Q: The target is a bacterial cupin type-2 domain-containing protein: MDHKHSTPTHQALDVAPFGARLSAAHSSVLFKAEDLEVIRVVLRHGQTLPPHRVPGSVSLQCLEGRLEVMIGQTVHELSAKQLIHLPANMPHAVRALEDSSAIATIVLCSA

The starting nanobody, numbered sequentially, is: QVQLVESGGGLVQPGRSLRLSCAASGYISNTNYRAWYRQAPGKQRELVASIYGNKYMDYADSVKGRFTISRDNGKNTVYLQMNSLKPEDTAVYYCNVLFLGYWGQGTQVTVSS

Predicted structure:
């Protein structure tokens, strides 16, 4: 059977907190489509996503641990079960206050 | 395991050019965001250029118009073309896959008379 069509077979992805296995976990791309990228982000205590911006709207959802999202001079704490929206092209950085995992969803708007 | 290997650094005179390469392996070729950061002695690491997918590029103001980021997905490689180099560009340059947390070992660029 030929599966060359670009529409993927939809499967539920397990995004439960890693819990005890967080110490061995690594960040990964969960899926990527033409207009959407979803990433499981793992950050150790003190680890950062350094200052950056992306050309799409971002939803960052903390699944476990505790993150700081730094936007300009403002710091937003993001705890487990919370999410934050970052508009396209907004510069920001992320720092883990403890070992954490999160879901980053990046949505590209057509120009 | 993902490996990032930077190359192309060196010692050059002001006004000259260098081309940096960052080869990547494995799963890393799936992600959109790739970037170059640099760190001068005693300074914090700063974003130099980023590319998202194949068509969204961004540059620090200090390098805009002089540096160009590009990628070749067939070779899993990201490039930084650095023209009109200045002493202020002296730093270790690191390639980065931001969301996956991978950094290369860095390549030294020194611009000096």
């Amino acid at each position: 059977m030929d599966h060359k069509h670009s529409t993927p077979t939809h499967q539920a992805l397990d995004v439960a907190p890693f819990g005890a296995r967080l110490s061995a976990a690594h960040s990964s791309v969960l899926f990527k489509a033409e207009d959407l990228e979803v990433i499981r982000v793992v950050l150790r205590h003190g680890q950062t996503l350094p200052p950056h911006r992306v050309p799409g709207s971002v939803s960052l959802q903390c699944l476990e641990g505790r993150l700081e999202v730094m936007i300009g001079q403002t710091v937003h704490e993001l705890s487990a079960k919370q999410l934050i929206h970052l508009p396209a092209n907004m510069p920001h950085a992320v720092r883990a206050l403890e070992d954490s995992s999160a879901i980053a969803t990046i949505v590209l708007c057509s120009a | 395991q993902v490996q990032l290997v930077e190359s192309g650094g060196g010692l050059v005179q002001p006004g000259r050019s260098l081309r940096l390469s960052c080869a990547a392996s494995g799963y890393i070729s799936n992600t959109n965001y790739r970037a170059w950061y640099r760190q001068a002695p005693g300074k914090q690491r700063e974003l130099v250029a980023s590319i998202y997918g194949n068509k969204y590029m961004d540059y620090a103001d200090s390098v805009k118009g002089r540096f160009t980021i590009s990628r070749d997905n067939g070779k899993n490689t990201v490039y930084l073309q650095m023209n009109s180099l200045k002493p202020e560009d002296t730093a270790v340059y690191y390639c980065n896959v931001l969301f996956l947390g991978y950094w290369g070992q860095g390549t030294q660029v020194t611009v000096s008379s």

Every structure and binding outcome here comes from computation, not experiment.

The first mutant combines Y27N and Y52M. In CDR1, Tyr27 touches the target's Val29 and hydrogen-bonds to its backbone. In CDR2, Tyr52 hydrogen-bonds to the target's Glu37 and rests against Val54, Pro55, Ile106 and Leu108. Is affinity gained or lost?

A: Predicted affinity falls sharply. Asn27 finds no steady partner, and Met52 loses Glu37 and Val54. Methionine probably replaces only part of tyrosine's nonpolar surface, and it has no hydroxyl. The start remains the running best.

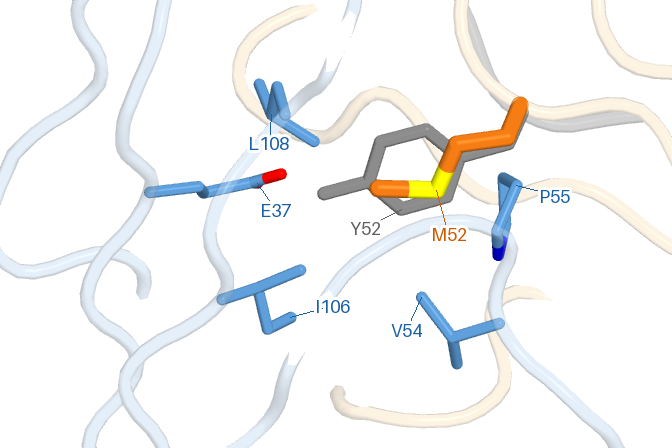
Y52M beside the target's Glu37, Val54, Pro55, Ile106 and Leu108, with the old side chain gray, the new orange and target residues blue. Throughout, dashed lines are the polar contacts of just the one model drawn; some don't hold up in repeat predictions, and the text doesn't count them.

Q: Next come N32P and D58M. CDR1's Asn32 hydrogen-bonds to the target's Glu37 through backbone and side chain, and CDR2's Asp58 forms a salt bridge with the target's Arg53. Does this mutant hold on more tightly?

A: Seemingly not; its modelled grip loosens greatly. Both new residues touch the same partners without the polar bonds, plausibly because proline has no backbone NH and methionine no charge.

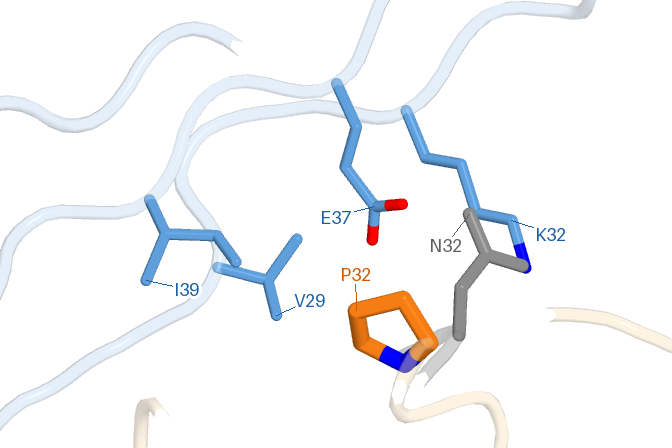
N32P with the target's Val29, Lys32, Glu37 and Ile39.

Q: Take Y33S with L98S. CDR1's Tyr33 lies against the target's His52 and Val54, and CDR3's Leu98 against Leu49, Pro50 and His52. Can this out-bind the running best?

A: No, it is predicted to fall far short. Ser33 only grazes Val54, and Ser98 keeps just His52. Serines are probably too small and polar to cover this patch.

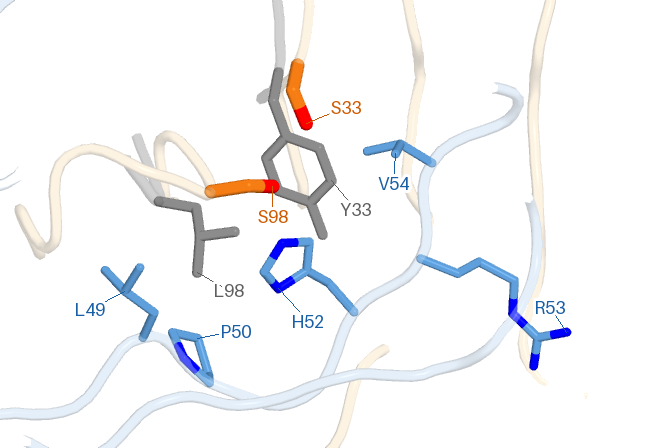
Y33S and L98S with the target's Leu49, Pro50, His52, Arg53 and Val54.

Q: Y27A and Y52V shrink the tyrosines that meet the target's Val29 and its Glu37–Val54–Pro55 region. What happens to affinity?

A: It drops steeply in the prediction. Ala27 hardly reaches Val29, and Val52 retains only Pro55, suggesting that nonpolar character cannot make up for lost reach.

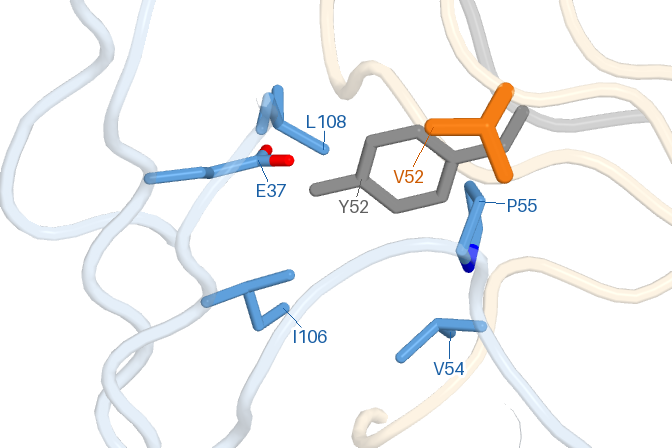
Y52V with the target's Glu37, Val54, Pro55, Ile106 and Leu108.

Q: D58N removes the charge facing the target's Arg53, while L100Q replaces a CDR3 leucine touching the target's Ser27 and Ser28. Is the grip tighter?

A: Seemingly yes: predicted binding improves, making this the running best. Asn58 and Gln100 make only glancing contacts, but the binder's Ile28 now meets those serines, and its Tyr27 meets the target's His26. CDR1 may be settling into space the leucine vacated, though neither mutation is tested alone.

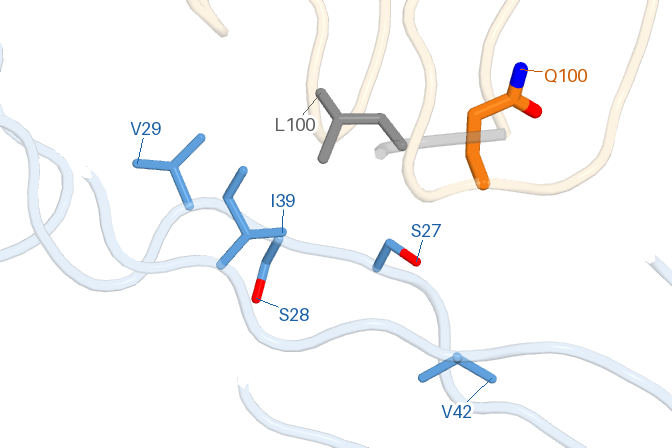
L100Q with the target's Ser27, Ser28, Val29, Ile39 and Val42.

Q: Y52G strips away the ring bonded to the target's Glu37, and Y102M replaces a CDR3 tyrosine that brushes the target's Gln47. Can this beat the running best?

A: No, its computed binding is far weaker. Neither new residue holds a steady contact, and the nanobody sits differently, hinting that Tyr52 helps fix its orientation.

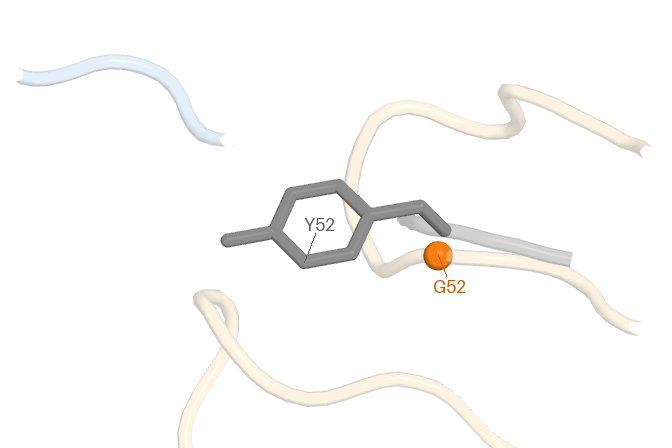
Y52G, with the old binder laid onto the new pose and no target residue near enough to draw.

Q: N58Q and Y102Q alter residues that only skim the target's Arg53 and Gln47. Is affinity gained or lost?

A: Neither; predicted affinity is about the same, so the running best stays. The longer Gln58 hydrogen-bonds to the target's Arg53 and Asn89, while Gln102 still skims Gln47. The contacts don't explain why the added bonds bring no gain.

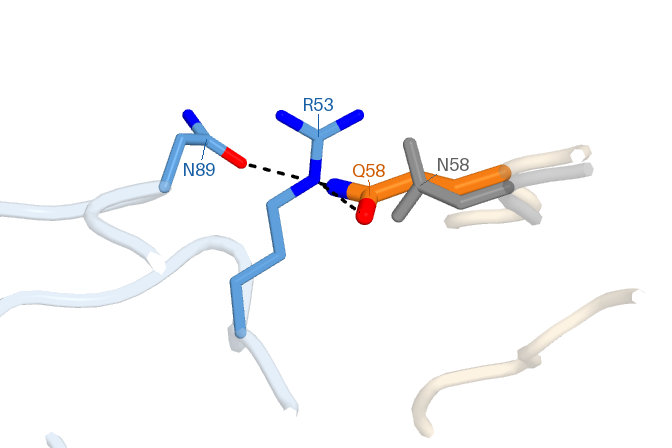
N58Q with the target's Arg53 and Asn89.

Q: Consider N32T and F99W. Asn32 now hydrogen-bonds to the target's Lys32 as well as Glu37, and CDR3's Phe99 nestles among the target's Ile39, Val41, Leu49 and Ile106. Does this hold more tightly?

A: Seemingly not; the modelled hold is much looser. Thr32 keeps the Glu37 bonds but loses Lys32. Trp99 keeps phenylalanine's partners and adds Ala104. The larger ring might crowd this hydrophobic site, but the contacts hardly account for such a loss.

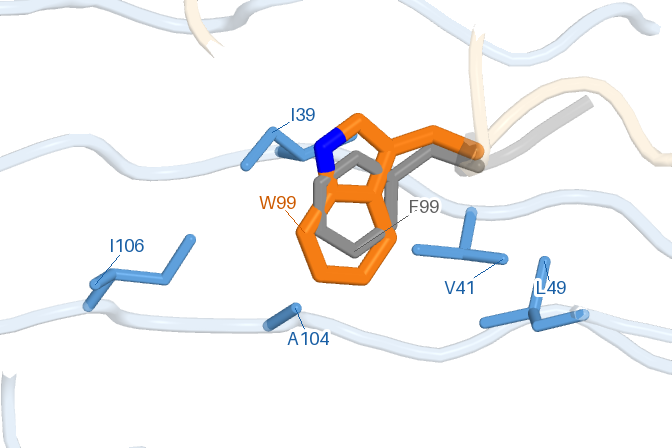
F99W with the target's Ile39, Val41, Leu49, Ala104 and Ile106.

Q: N32R and Y52R put arginines in place of two residues that hydrogen-bond to the target's Glu37. Can they outdo the running best?

A: No, the prediction is far worse, with no reliable pose to read contacts from. A charge may be ill suited to the nonpolar surface Tyr52 covers.

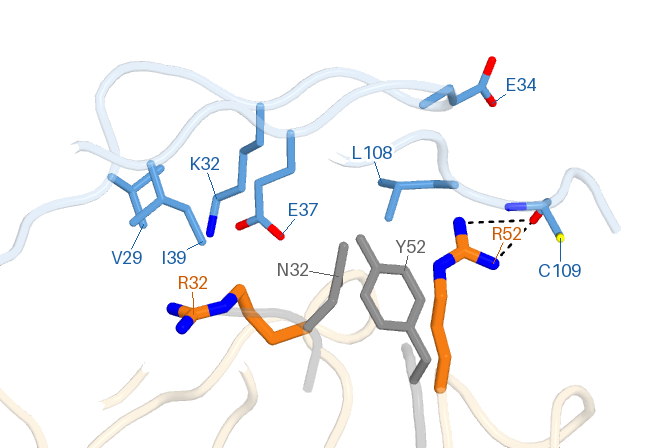
Y52R and N32R with the target's Val29, Lys32, Glu34, Glu37, Ile39, Leu108 and Cys109.

Q: Now N32R, replacing the asparagine bonded to the target's Lys32 and Glu37, comes with N58D, next to its Arg53. How does affinity respond?

A: Predicted affinity rises, and this becomes the running best. Arg32 lies along the target's Lys32 and Glu37, keeps its backbone bond to Glu37, and hydrogen-bonds to the backbone of Ala33 and Leu36. Asp58 restores the Arg53 salt bridge. Either could supply the gain, and the previous mutant's loss now points toward Y52R.

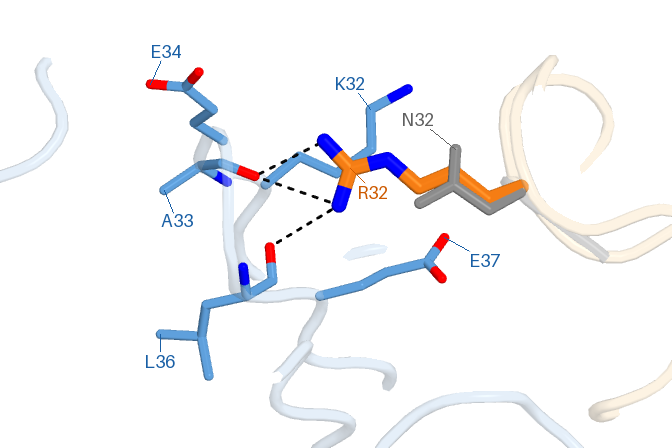
N32R with the target's Lys32, Ala33, Glu34, Leu36 and Glu37.

Q: R32M replaces the arginine bonded to the target's Ala33 and Leu36, and Y102K a tyrosine grazing its Arg44 and Gln47. Is the hold firmer?

A: Seemingly not; it slackens in the model. Met32 still lies along the target's Lys32 and Glu37, and Lys102 has no steady partner. Methionine's inability to bond to Ala33 and Leu36 is a plausible cause.

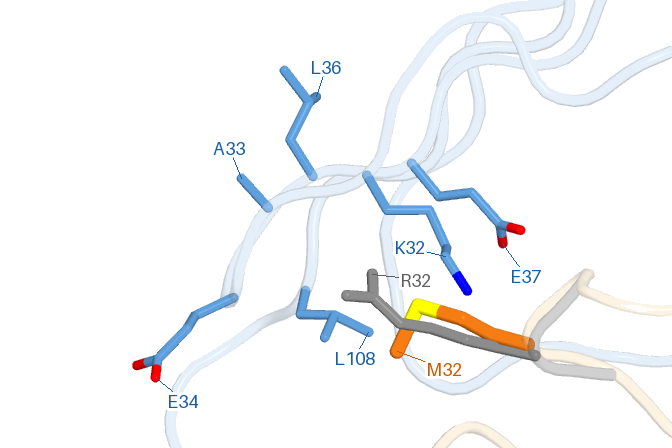
R32M with the target's Lys32, Ala33, Glu34, Leu36, Glu37 and Leu108.

Q: R32K and Y102L change those same two residues. Can this pair out-bind the running best?

A: No, it is expected to fall short. Lys32 on the binder bonds to the backbone of the target's Ala33 and Glu34, missing Leu36, while Leu102 brushes Gln47. Arginine's broad, forked tip may matter beyond its charge, although Y102L could contribute.

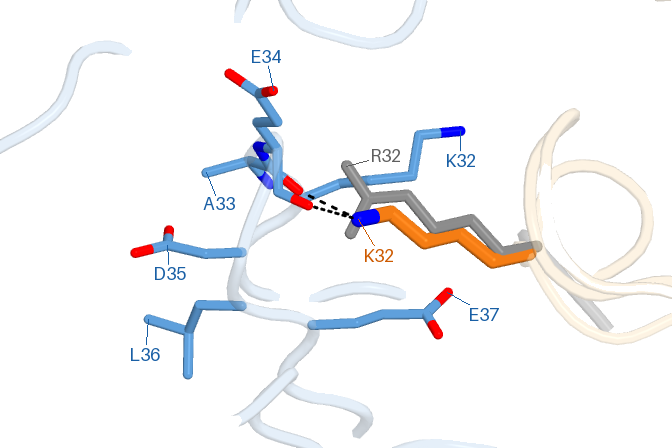
R32K with the target's Lys32, Ala33, Glu34, Asp35, Leu36 and Glu37.

Q: Y52M again removes the hydroxyl bonded to the target's Glu37, now with Q100Y, where glutamine lightly touches the target's Ser27, Leu49 and nearby residues. Is affinity gained or lost?

A: Much is lost, by prediction, and the pose shifts. Met52 keeps only Val54 and Pro55. Tyr100 covers the target's Ser27, Ser28, Val29 and Ile39, while the binder's Ile28 leaves those serines, suggesting that positions 100 and 28 compete for room.

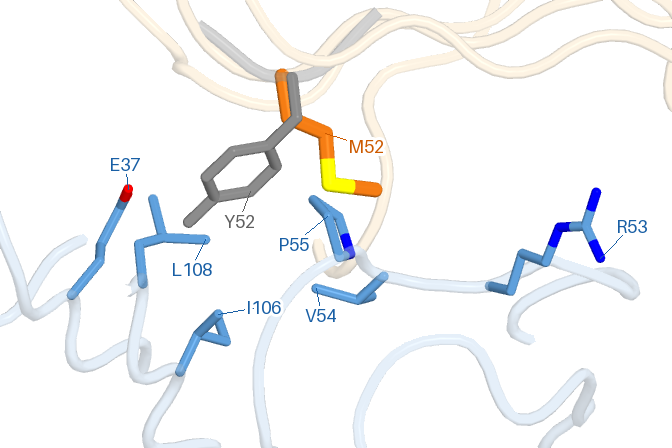
Y52M with the target's Glu37, Arg53, Val54, Pro55, Ile106 and Leu108.

Q: R32Y puts a ring where arginine bonds to the target's Ala33 and Leu36. G101R enlarges a CDR3 glycine skirting the target's Leu43, Gln47 and Thr48. Does the grip tighten?

A: Seemingly not; computed binding is far poorer, and no trustworthy pose emerges. Lost bonds at 32 or crowding at 101 could be responsible.

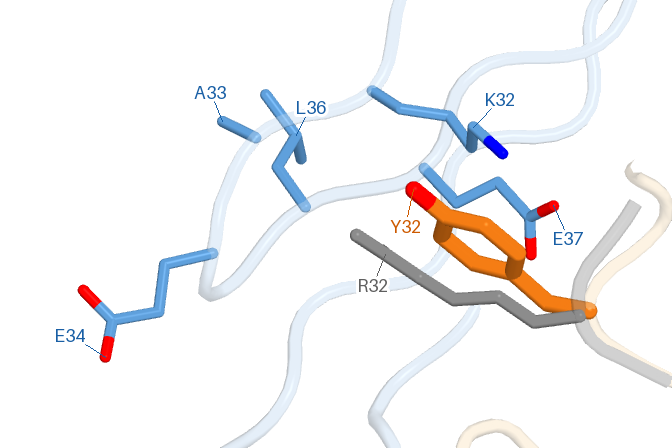
R32Y, laid onto the earlier design's pose, with the target's Lys32, Ala33, Glu34, Leu36 and Glu37.

Q: Y27I and Y33R replace tyrosines resting on the target's His26 and on its His52 and Val54, respectively. Can this surpass the running best?

A: No, it trails badly in the prediction. Ile27 touches the target's Ser28 instead, and Arg33 keeps His52 but loses Val54. A flexible, charged chain probably covers that surface less well than a ring.

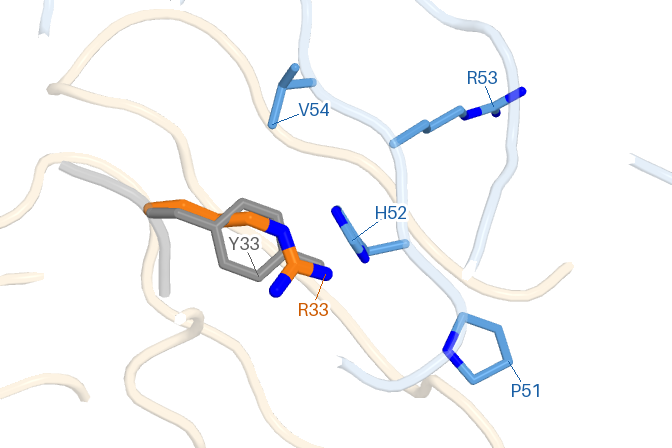
Y33R with the target's Pro51, His52, Arg53 and Val54.

Q: Y27S removes the ring on the target's His26, and T31D alters a CDR1 threonine just reaching its Val29, Glu37 and Ile39. What becomes of affinity?

A: Modelled affinity falls a long way. Ser27 has no steady contact, Asp31 only brushes Val29, and the binder's Ile28 leaves the target's Ser27 and Ser28. Tyr27 may steady CDR1, and Glu37 may repel the aspartate.

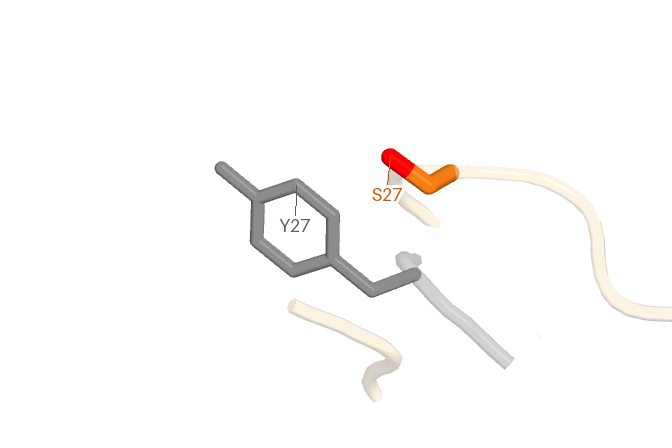
Y27S, with the old binder laid onto the new pose and no target residue near enough to draw.

Q: Y52P replaces the tyrosine spanning the target's Glu37, Val54, Pro55, Ile106 and Leu108, and L98M the leucine on its Leu49 and His52. Does this hold more tightly?

A: Seemingly not; predicted binding is much weaker, with no dependable pose. Proline lacks tyrosine's reach and hydroxyl, which probably matters, so little can be inferred about Met98.

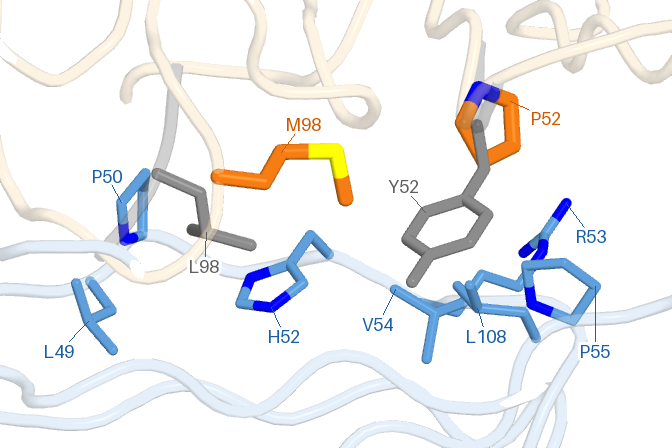
Y52P and L98M with the target's Leu49, Pro50, His52, Arg53, Val54, Pro55 and Leu108.

Q: Which design is best overall?

A: The one carrying N32R and L100Q, with Asp58 restored. It is predicted to bind better than the start, through a confidently modelled interface: QVQLVESGGGLVQPGRSLRLSCAASGYISNTRYRAWYRQAPGKQRELVASIYGNKYMDYADSVKGRFTISRDNGKNTVYLQMNSLKPEDTAVYYCNVLFQGYWGQGTQVTVSS

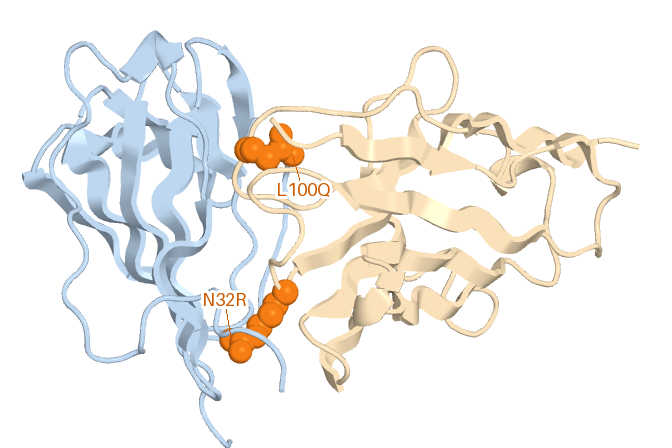
The final complex, target pale blue and binder pale orange, with side chains that differ from the start as orange spheres.

Q: What does this target want from a binder?

A: The predictions favor tyrosine at binder position 52, bonding to the target's Glu37 while covering Val54, Pro55, Ile106 and Leu108. They favor Arg32 reaching the target's backbone at Ala33 and Leu36, and Asp58 opposite its Arg53, although a neutral amide at 58 seems tolerated.

The binder's Tyr33, Leu98 and Phe99 supply nonpolar cover, respectively around the target's Val54, Leu49 and Ile39. Its Tyr27 and Ile28 line the target's His26–Ser28 stretch, apparently helped by an unobtrusive Gln100.

Since the mutations come in pairs, individual blame stays uncertain. Still, the predictions argue against replacing tyrosines 27, 33 or 52, putting proline at 32, serine at 98 or acid at 31, and adding bulk at 99 to 101.